A binder for this site on the Pasteurellaceae 3-deoxy-D-manno-octulosonic acid kinase had to cover hydrophobic side chains on helices and strands while satisfying the charged residues, amides and backbone groups among them. Burying the first kind releases ordered water, but burying the second without a partner costs energy. The binder was a 118-residue nanobody, and both chains are numbered sequentially, without an antibody numbering scheme. Every structure and every effect on binding came from a prediction model's assessment of the interface, not from measurement.

Target sequence: MTALLQTQKLAGETWQQIGRLIRQLHDLQICHTDLNAHNILVQHTEAKQKCWLLDFDKCGEKSGNFWKAENLTRLHRSFVKETKRMKIQFTEQNWAELMSGYHQNFNKKDK

Starting nanobody, the first reference: QVQLVESGGGLVQAGGSLRLSCAASGSISRIDIMGWYRQAPGKQRDFLAVIFSSGSTRYADSVKGRFTISRDNAKNTAYLQMNSLKVEDTAVYYCAALVRGEGYNTYWGQGTQVTVSS

Structure prediction before any mutation:
């Protein structure tokens, strides 16, 4: 997704989808140890954007909940870094949209 | 809608083996992750094993070398082979899956009881 963000903004709904995807992994106690912008694929289909995660071979199990926040913080730093380095179109509002997706409908129960 | 159904649980003596199955049915485009978890009474649910669509696997340290996860993508089914069972393996065993549809969704099975007696 990094190359795409150099030339266009993603819709808020697409940022929310990324958040929901990460939440699905965390609910399964799965940590993507190399979670960053280049491991997220954005695909345009029929006037919609869909996102997928790449490189599941970088995923591992972690117990508890503390690592979940660190995993998200690392991703946030990756986006901020690429804003400076590669001039990607990312703002703190986009991060807020991602976090909204992460907390959607799964926030009340961790089962 | 996707439903996961576990089977293969039961009573087994310590040192014995069991094989659990988890069949997924419904509107499934692809299952990216299938995993096994367990919960003993009064305890939190523990991760046991996961298998990705690539065939890659990960195991909790407590079961590594004794448990083997596998999957049959044509049947949308995961298996957990449990060898050298111990009394502390007694729990309800749950299957979970990350399924592609209109987006990603996580589904959990109802659980199957495994009881290991000495």
């Amino acid at each position: 997704m990094t190359a795409l963000l150099q030339t266009q903004k993603l819709a808020g709904e697409t940022w929310q989808q990324i958040g929901r995807l990460i939440r699905q992994l965390h609910d399964l106690q799965i940590c993507h140890t190399d979670l960053n912008a280049h491991n997220i694929l954005v695909q345009h289909t029929e006037a919609k954007q869909k996102c997928w995660l790449l490189d599941f071979d970088k995923c591992g199990e972690k117990s508890g909940n503390f690592w979940k926040a660190e995993n998200l913080t690392r991703l946030h730093r990756s986006f901020v870094k690429e804003t400076k380095r590669m001039k990607i179109q990312f703002t703190e509002q986009n991060w807020a949209e991602l976090m909204s997706g992460y907390h959607q409908n799964f926030n009340k129960k961790d089962k | 809608q996707v439903q996961l159904v576990e089977s293969g649980g039961g009573l087994v003596q310590a040192g014995g083996s069991l094989r659990l199955s988890c069949a997924a049915s419904g509107s499934i485009s692809r299952i990216d992750i299938m995993g096994w978890y367990r919960q003993a009474p009064g305890k939190q649910r523990d991760f046991l094993a996961v298998i990705f669509s690539s065939g890659s696997t990960r195991y909790a340290d407590s079961v590594k070398g004794r448990f083997t996860i596998s999957r049959d993508n044509a049947k949308n089914t995961a298996y957990l082979q449990m060898n050298s069972l111990k009394v502390e393996d007694t729990a309800v065993y749950y299957c979970a899956a990350l399924v592609r549809g209109e987006g990603y969704n996580t589904y959990w099975g109802q659980g199957t009881q495994v009881t290991v007696s000495s």

## Round 1

F52Y + L98M + Y104F gave a poorer predicted binder. In CDR3, Met98 extended leucine's contact with target Gln24 to Leu25 and Leu28, and Phe104 kept the tyrosine's contacts. In CDR2, however, Tyr52 held target Phe56 but lost Cys59. Its added hydroxyl may have suited this nonpolar spot badly, though no substitution was tested alone.

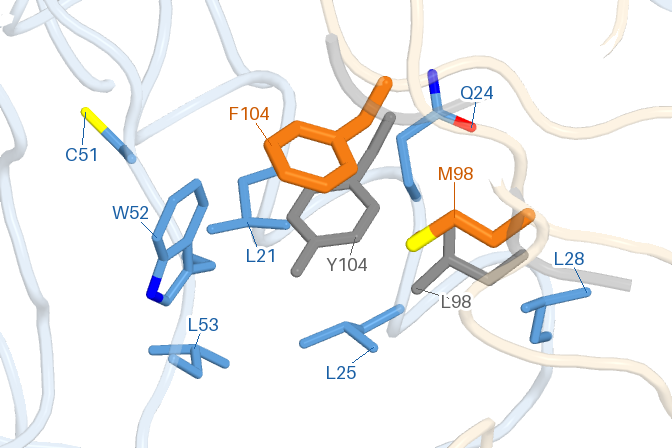
Y104F and L98M near target Leu21, Gln24, Leu25, Leu28 and Trp52, with old side chains gray, new ones orange and target residues blue. Dashes in these pictures mark polar contacts in a single prediction; the text follows the consensus of the predictions, so the two can differ.

## Round 2

F52V + L98P was expected to hurt binding severely. No reliable pose emerged, so the new contacts were unknown. Valine removed the ring that had covered target Phe56 and Cys59, and proline may have distorted the base of CDR3.

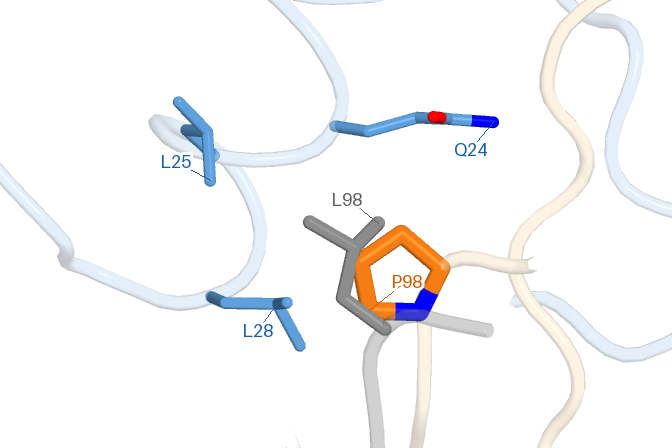
L98P beside target Gln24, Leu25 and Leu28.

## Round 3

R100N + G103Y was expected to help and became the reference. Both lay in CDR3. Asn100 kept arginine's contact with target Trp52 and hydrogen-bonded to Lys50, as did the backbone of binder Gly101. A neutral amide plausibly suited the lysine better than another positive charge. Where glycine had made no lasting contact, Tyr103 lay against target Gln17 and hydrogen-bonded to Glu13.

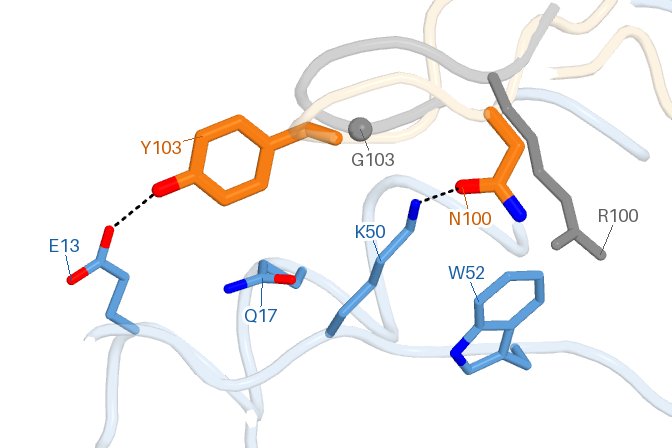
R100N and G103Y with target Glu13, Gln17, Lys50 and Trp52.

## Round 4

With R30S + R58N, the nanobody was a poorer predicted binder. Arg30 in CDR1 had only grazed target Trp52, and serine made no stable contact. Arg58 in CDR2 had bonded to the backbone of target Asp57 and Cys59 and rested on Gly60. The shorter asparagine kept only the Cys59 bond, and binder Tyr103 also left target Gln17.

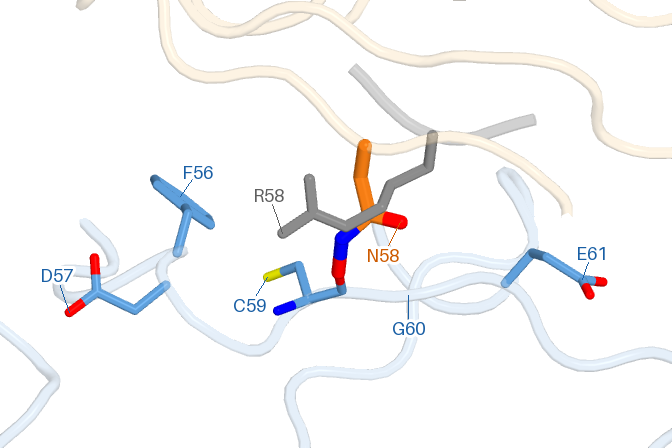
R58N near target Asp57, Cys59 and Gly60.

## Round 5

R58E + N100R was expected to hurt. Glu58 still touched target Gly60, but a carboxylate cannot donate hydrogen bonds, and both backbone bonds vanished. Restoring Arg100 removed the bonds from binder positions 100 and 101 to target Lys50, suggesting that asparagine had helped position the loop.

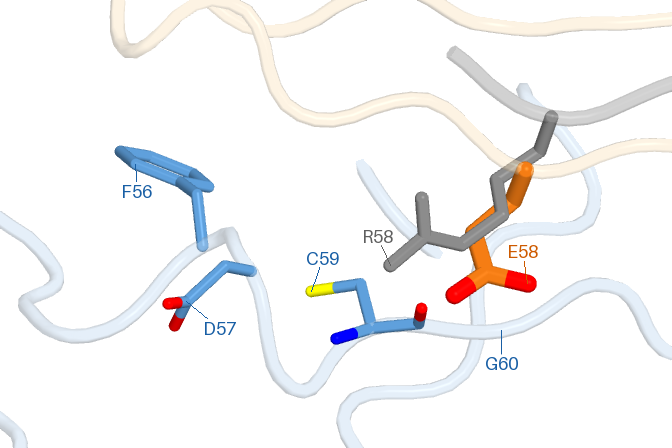
R58E near target Asp57, Cys59 and Gly60.

## Round 6

D32G + R58W produced a far poorer predicted binder, which the model could not place with confidence. Glycine removed the CDR1 side chain that had rested on target Phe56, while tryptophan replaced arginine's several hydrogen-bond donors with just one. Either might have been responsible.

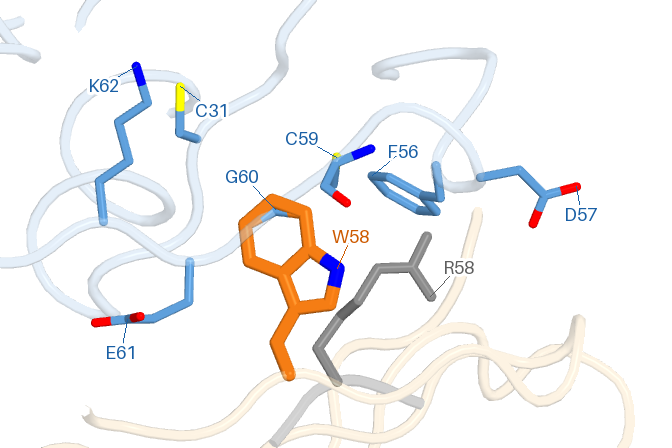
R58W with target Asp57, Cys59, Gly60 and Glu61.

## Round 7

I33L + R58W was expected to hurt greatly. Trp58 lay over target Gly60 and Glu61 without arginine's backbone bonds. In CDR1, Leu33 kept target Ile30 but lost Phe56, so isoleucine's branching may have fitted better. Binder Thr106 also lost its backbone bond to target Gln24.

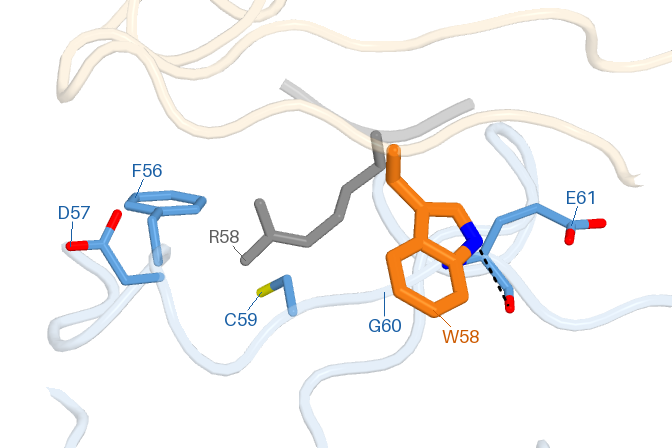
R58W beside target Asp57, Cys59, Gly60 and Glu61.

## Round 8

F52V + L98G made a much poorer predicted binder. Phe52 in the reference covered target Ile30, Phe56 and Cys59, whereas valine reached only Phe56. Gly98 gave up Gln24 and merely brushed Leu28. Binder Ser56 lost its bond to target Asp57, and new contacts from Asn100 and Tyr103 apparently could not offset the thinner hydrophobic packing.

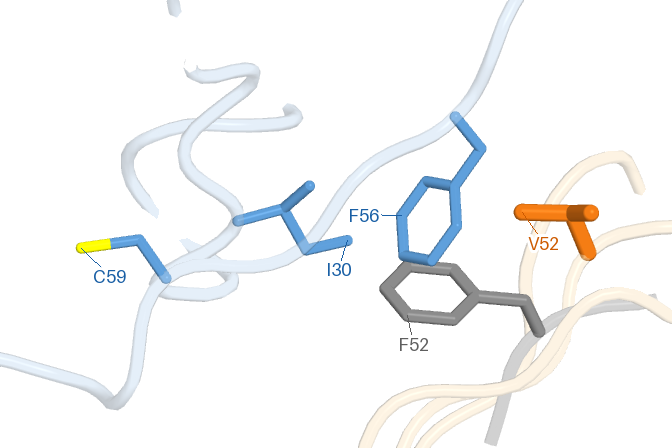
F52V facing target Ile30, Phe56 and Cys59.

## Round 9

R58I + Y104F was expected to hurt, and the pose shifted. Ile58 touched target Cys59, Gly60 and Glu61 without hydrogen bonding. Phe104 moved from Leu21, Gln24 and Trp52 to Gln17 and Arg20, while binder Tyr103 took over Leu21 and Gln24. CDR3 lost its bonds to target Lys50 and the salt bridge from its Glu102 to Lys48. Phe104 had stayed put in round 1, so the missing Arg58 may have contributed to the shift.

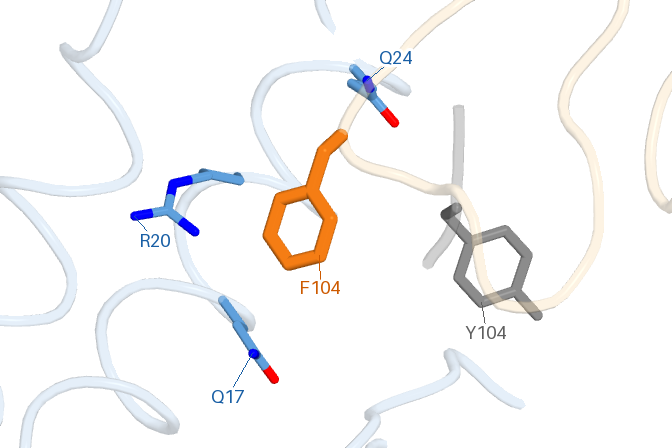
Y104F near target Gln17, Arg20 and Gln24, with the old binder laid onto the new pose.

## Round 10

A far poorer predicted binder came from F52W + R58Q, with no dependable pose. Tryptophan may have been too bulky against target Ile30, Phe56 and Cys59, and glutamine too short to replace arginine's backbone bonds.

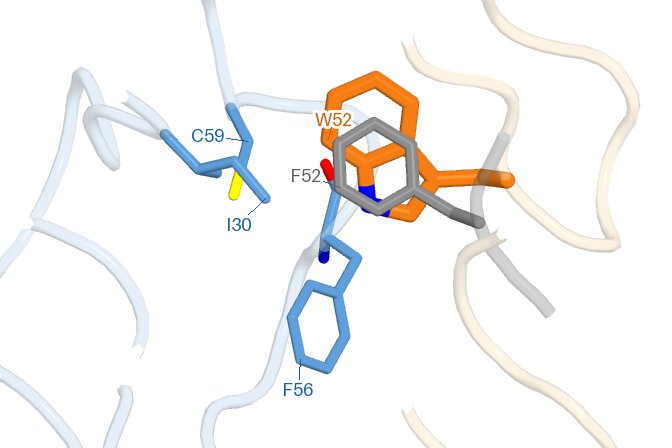
F52W facing target Ile30, Phe56 and Cys59.

## Round 11

I33F + N100D was expected to hurt. Phe33 kept target Ile30 and gained Leu25 and Leu28 but, like leucine earlier, lost Phe56. Asp100 formed a salt bridge with target Lys50 in place of the hydrogen bond, yet left Trp52. The added charge pair may not have repaid the loss of two contacts with aromatic residues.

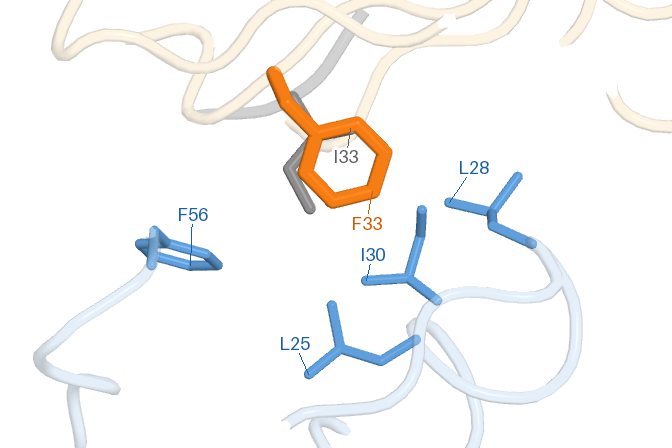
I33F among target Leu25, Leu28, Ile30 and Phe56.

## Round 12

L98R + T106H left a much poorer predicted binder, whose position was too uncertain to read contacts from. Arginine probably brought charge close to the target helix's leucines. Histidine replaced a CDR3 threonine that had touched target Leu28 and bonded to Gln24 through both backbone and side chain.

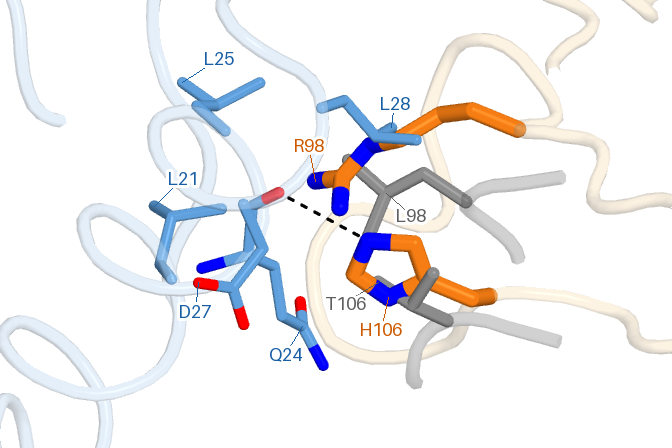
T106H and L98R near target Gln24, Leu25 and Leu28.

## Round 13

R58D + E102N + Y103K was expected to hurt badly. Asp58 traded arginine's two backbone bonds for one to target Glu61. Asn102 lost the Lys48 salt bridge, and Lys103 abandoned Glu13 and Gln17 to sit near the like-charged target Arg20. Binder Thr106 lost both bonds to Gln24 as well. All three substitutions plausibly worsened the charge match.

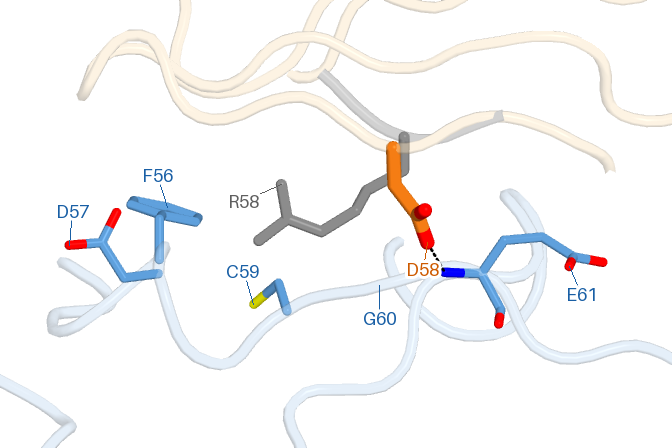
R58D near target Asp57, Cys59, Gly60 and Glu61.

## Round 14

D32E + N105T yielded a better predicted binder and was carried forward. The substituted residues' contacts did not explain why: Glu32 still rested on target Phe56, and Thr105 in CDR3 still only skimmed Gln24. Binder Tyr104, however, gained contact with Phe56 and a hydrogen bond to the backbone of target Leu53, perhaps through a small adjustment of the loop.

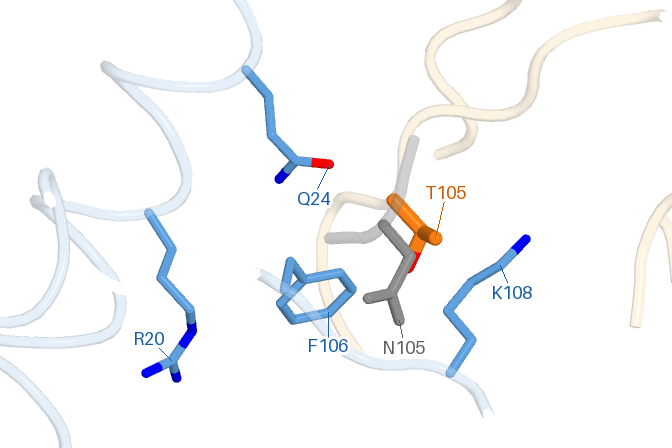
N105T near target Arg20 and Gln24.

## Round 15

E32D + A96I + L98F was expected to help, and it replaced the reference. Position 32 returned to aspartate, still on target Phe56. At the base of CDR3, Ile96 packed against target Leu28, which alanine had hardly reached, and Phe98 added Leu25 and Phe56 to the Gln24 contact. The larger side chains probably filled this hydrophobic patch more completely. Binder Asn100 exchanged its side-chain bond to target Lys50 for packing and a backbone bond, and also bonded to the Cys51 backbone.

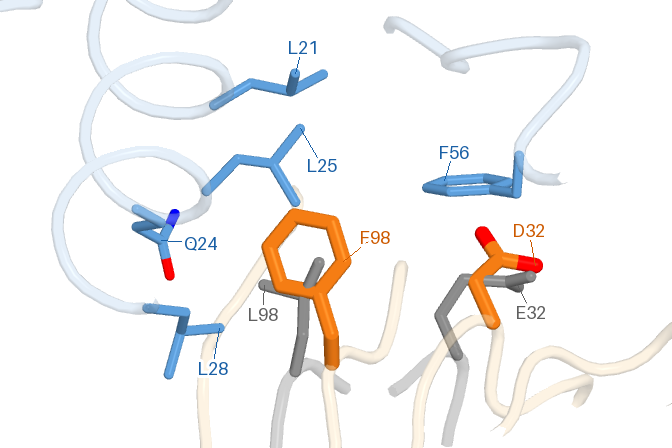
L98F and E32D with target Gln24, Leu25, Leu28 and Phe56.

## Round 16

R58I + Y103S + Y104R gave a far poorer predicted binder in a shifted pose. Ile58 again made no backbone bonds, and Ser103 left target Gln17 for a backbone bond to Gln24. Tyr104 had covered target Leu21, Trp52 and Leu53 with two hydrogen bonds holding it, whereas arginine scarcely met Gln24. Binder Phe98 lost Phe56 and Asn100 lost Lys50, suggesting that CDR3 had come unseated.

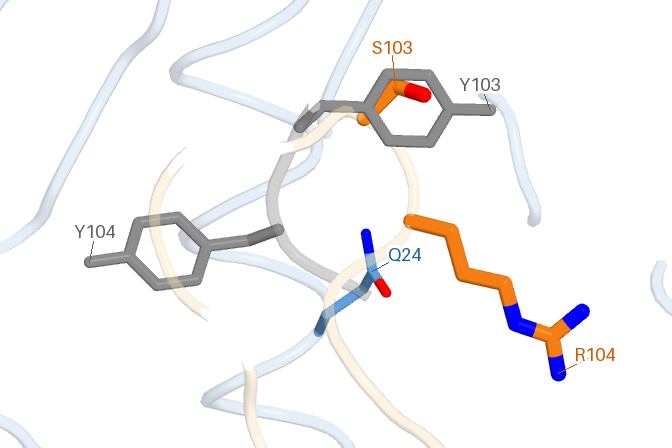
Y104R and Y103S near target Gln24, with the old binder laid onto the new pose.

## Round 17

S54N + N100G was expected to hurt substantially. In CDR2, Asn54 lost serine's hydrogen bond to target Asp57. Gly100 lost Lys50 and Cys51 and only grazed Trp52. The bonds from binder Gly101 to target Lys50 and from Tyr104 to Leu53 also disappeared, possibly because glycine loosened the loop.

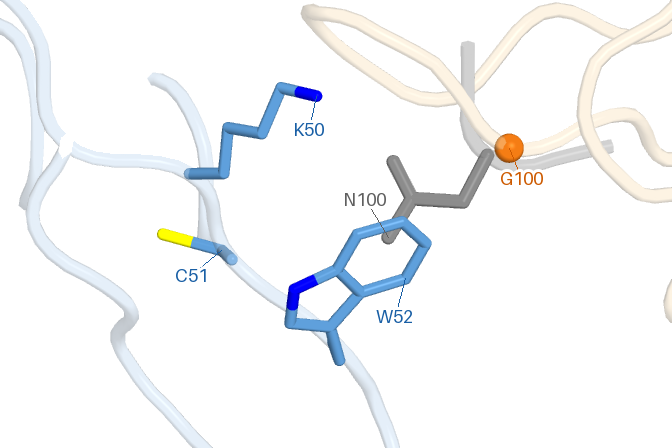
N100G beside target Lys50, Cys51 and Trp52.

## The resulting design

The round 15 design was the best overall, a far better predicted binder than the start, with a confidently modelled interface. It carried A96I + L98F + R100N + G103Y + N105T, all in CDR3.

Final sequence: QVQLVESGGGLVQAGGSLRLSCAASGSISRIDIMGWYRQAPGKQRDFLAVIFSSGSTRYADSVKGRFTISRDNAKNTAYLQMNSLKVEDTAVYYCIAFVNGEYYTTYWGQGTQVTVSS

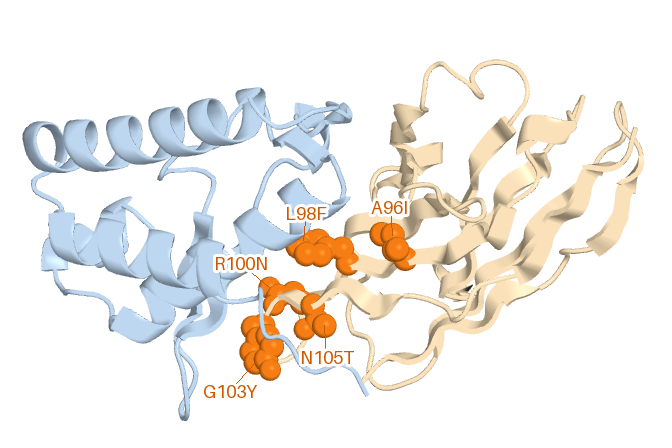
The whole final complex, with the target pale blue, the binder pale orange and side chains that differ from the start as orange spheres.

Because substitutions always came in groups, preferences at single positions remained inferences. The predictions favored well-fitted hydrophobic cover of target Leu25, Leu28, Ile30 and Phe56, supplied by binder Ile33, Phe52, Ile96 and Phe98, with framework Tyr37 and Trp108 also on Leu28. They favored aromatic residues in CDR3, with Tyr103 on target Gln17 and Tyr104 across Leu21, Trp52 and Leu53.

Around that core, the favored polar partners were Arg58 for the backbone of target Asp57 and Cys59, Ser54 and Ser56 for the Asp57 side chain, Asn100 for the Lys50 to Trp52 strand, Glu102 for Lys48 and Thr106 for Gln24. The predictions argued against replacing Arg58, Phe52 or Ile33, against glycine or proline at 98 and glycine at 100, and against positive charge at 98, 100, 103 or 104.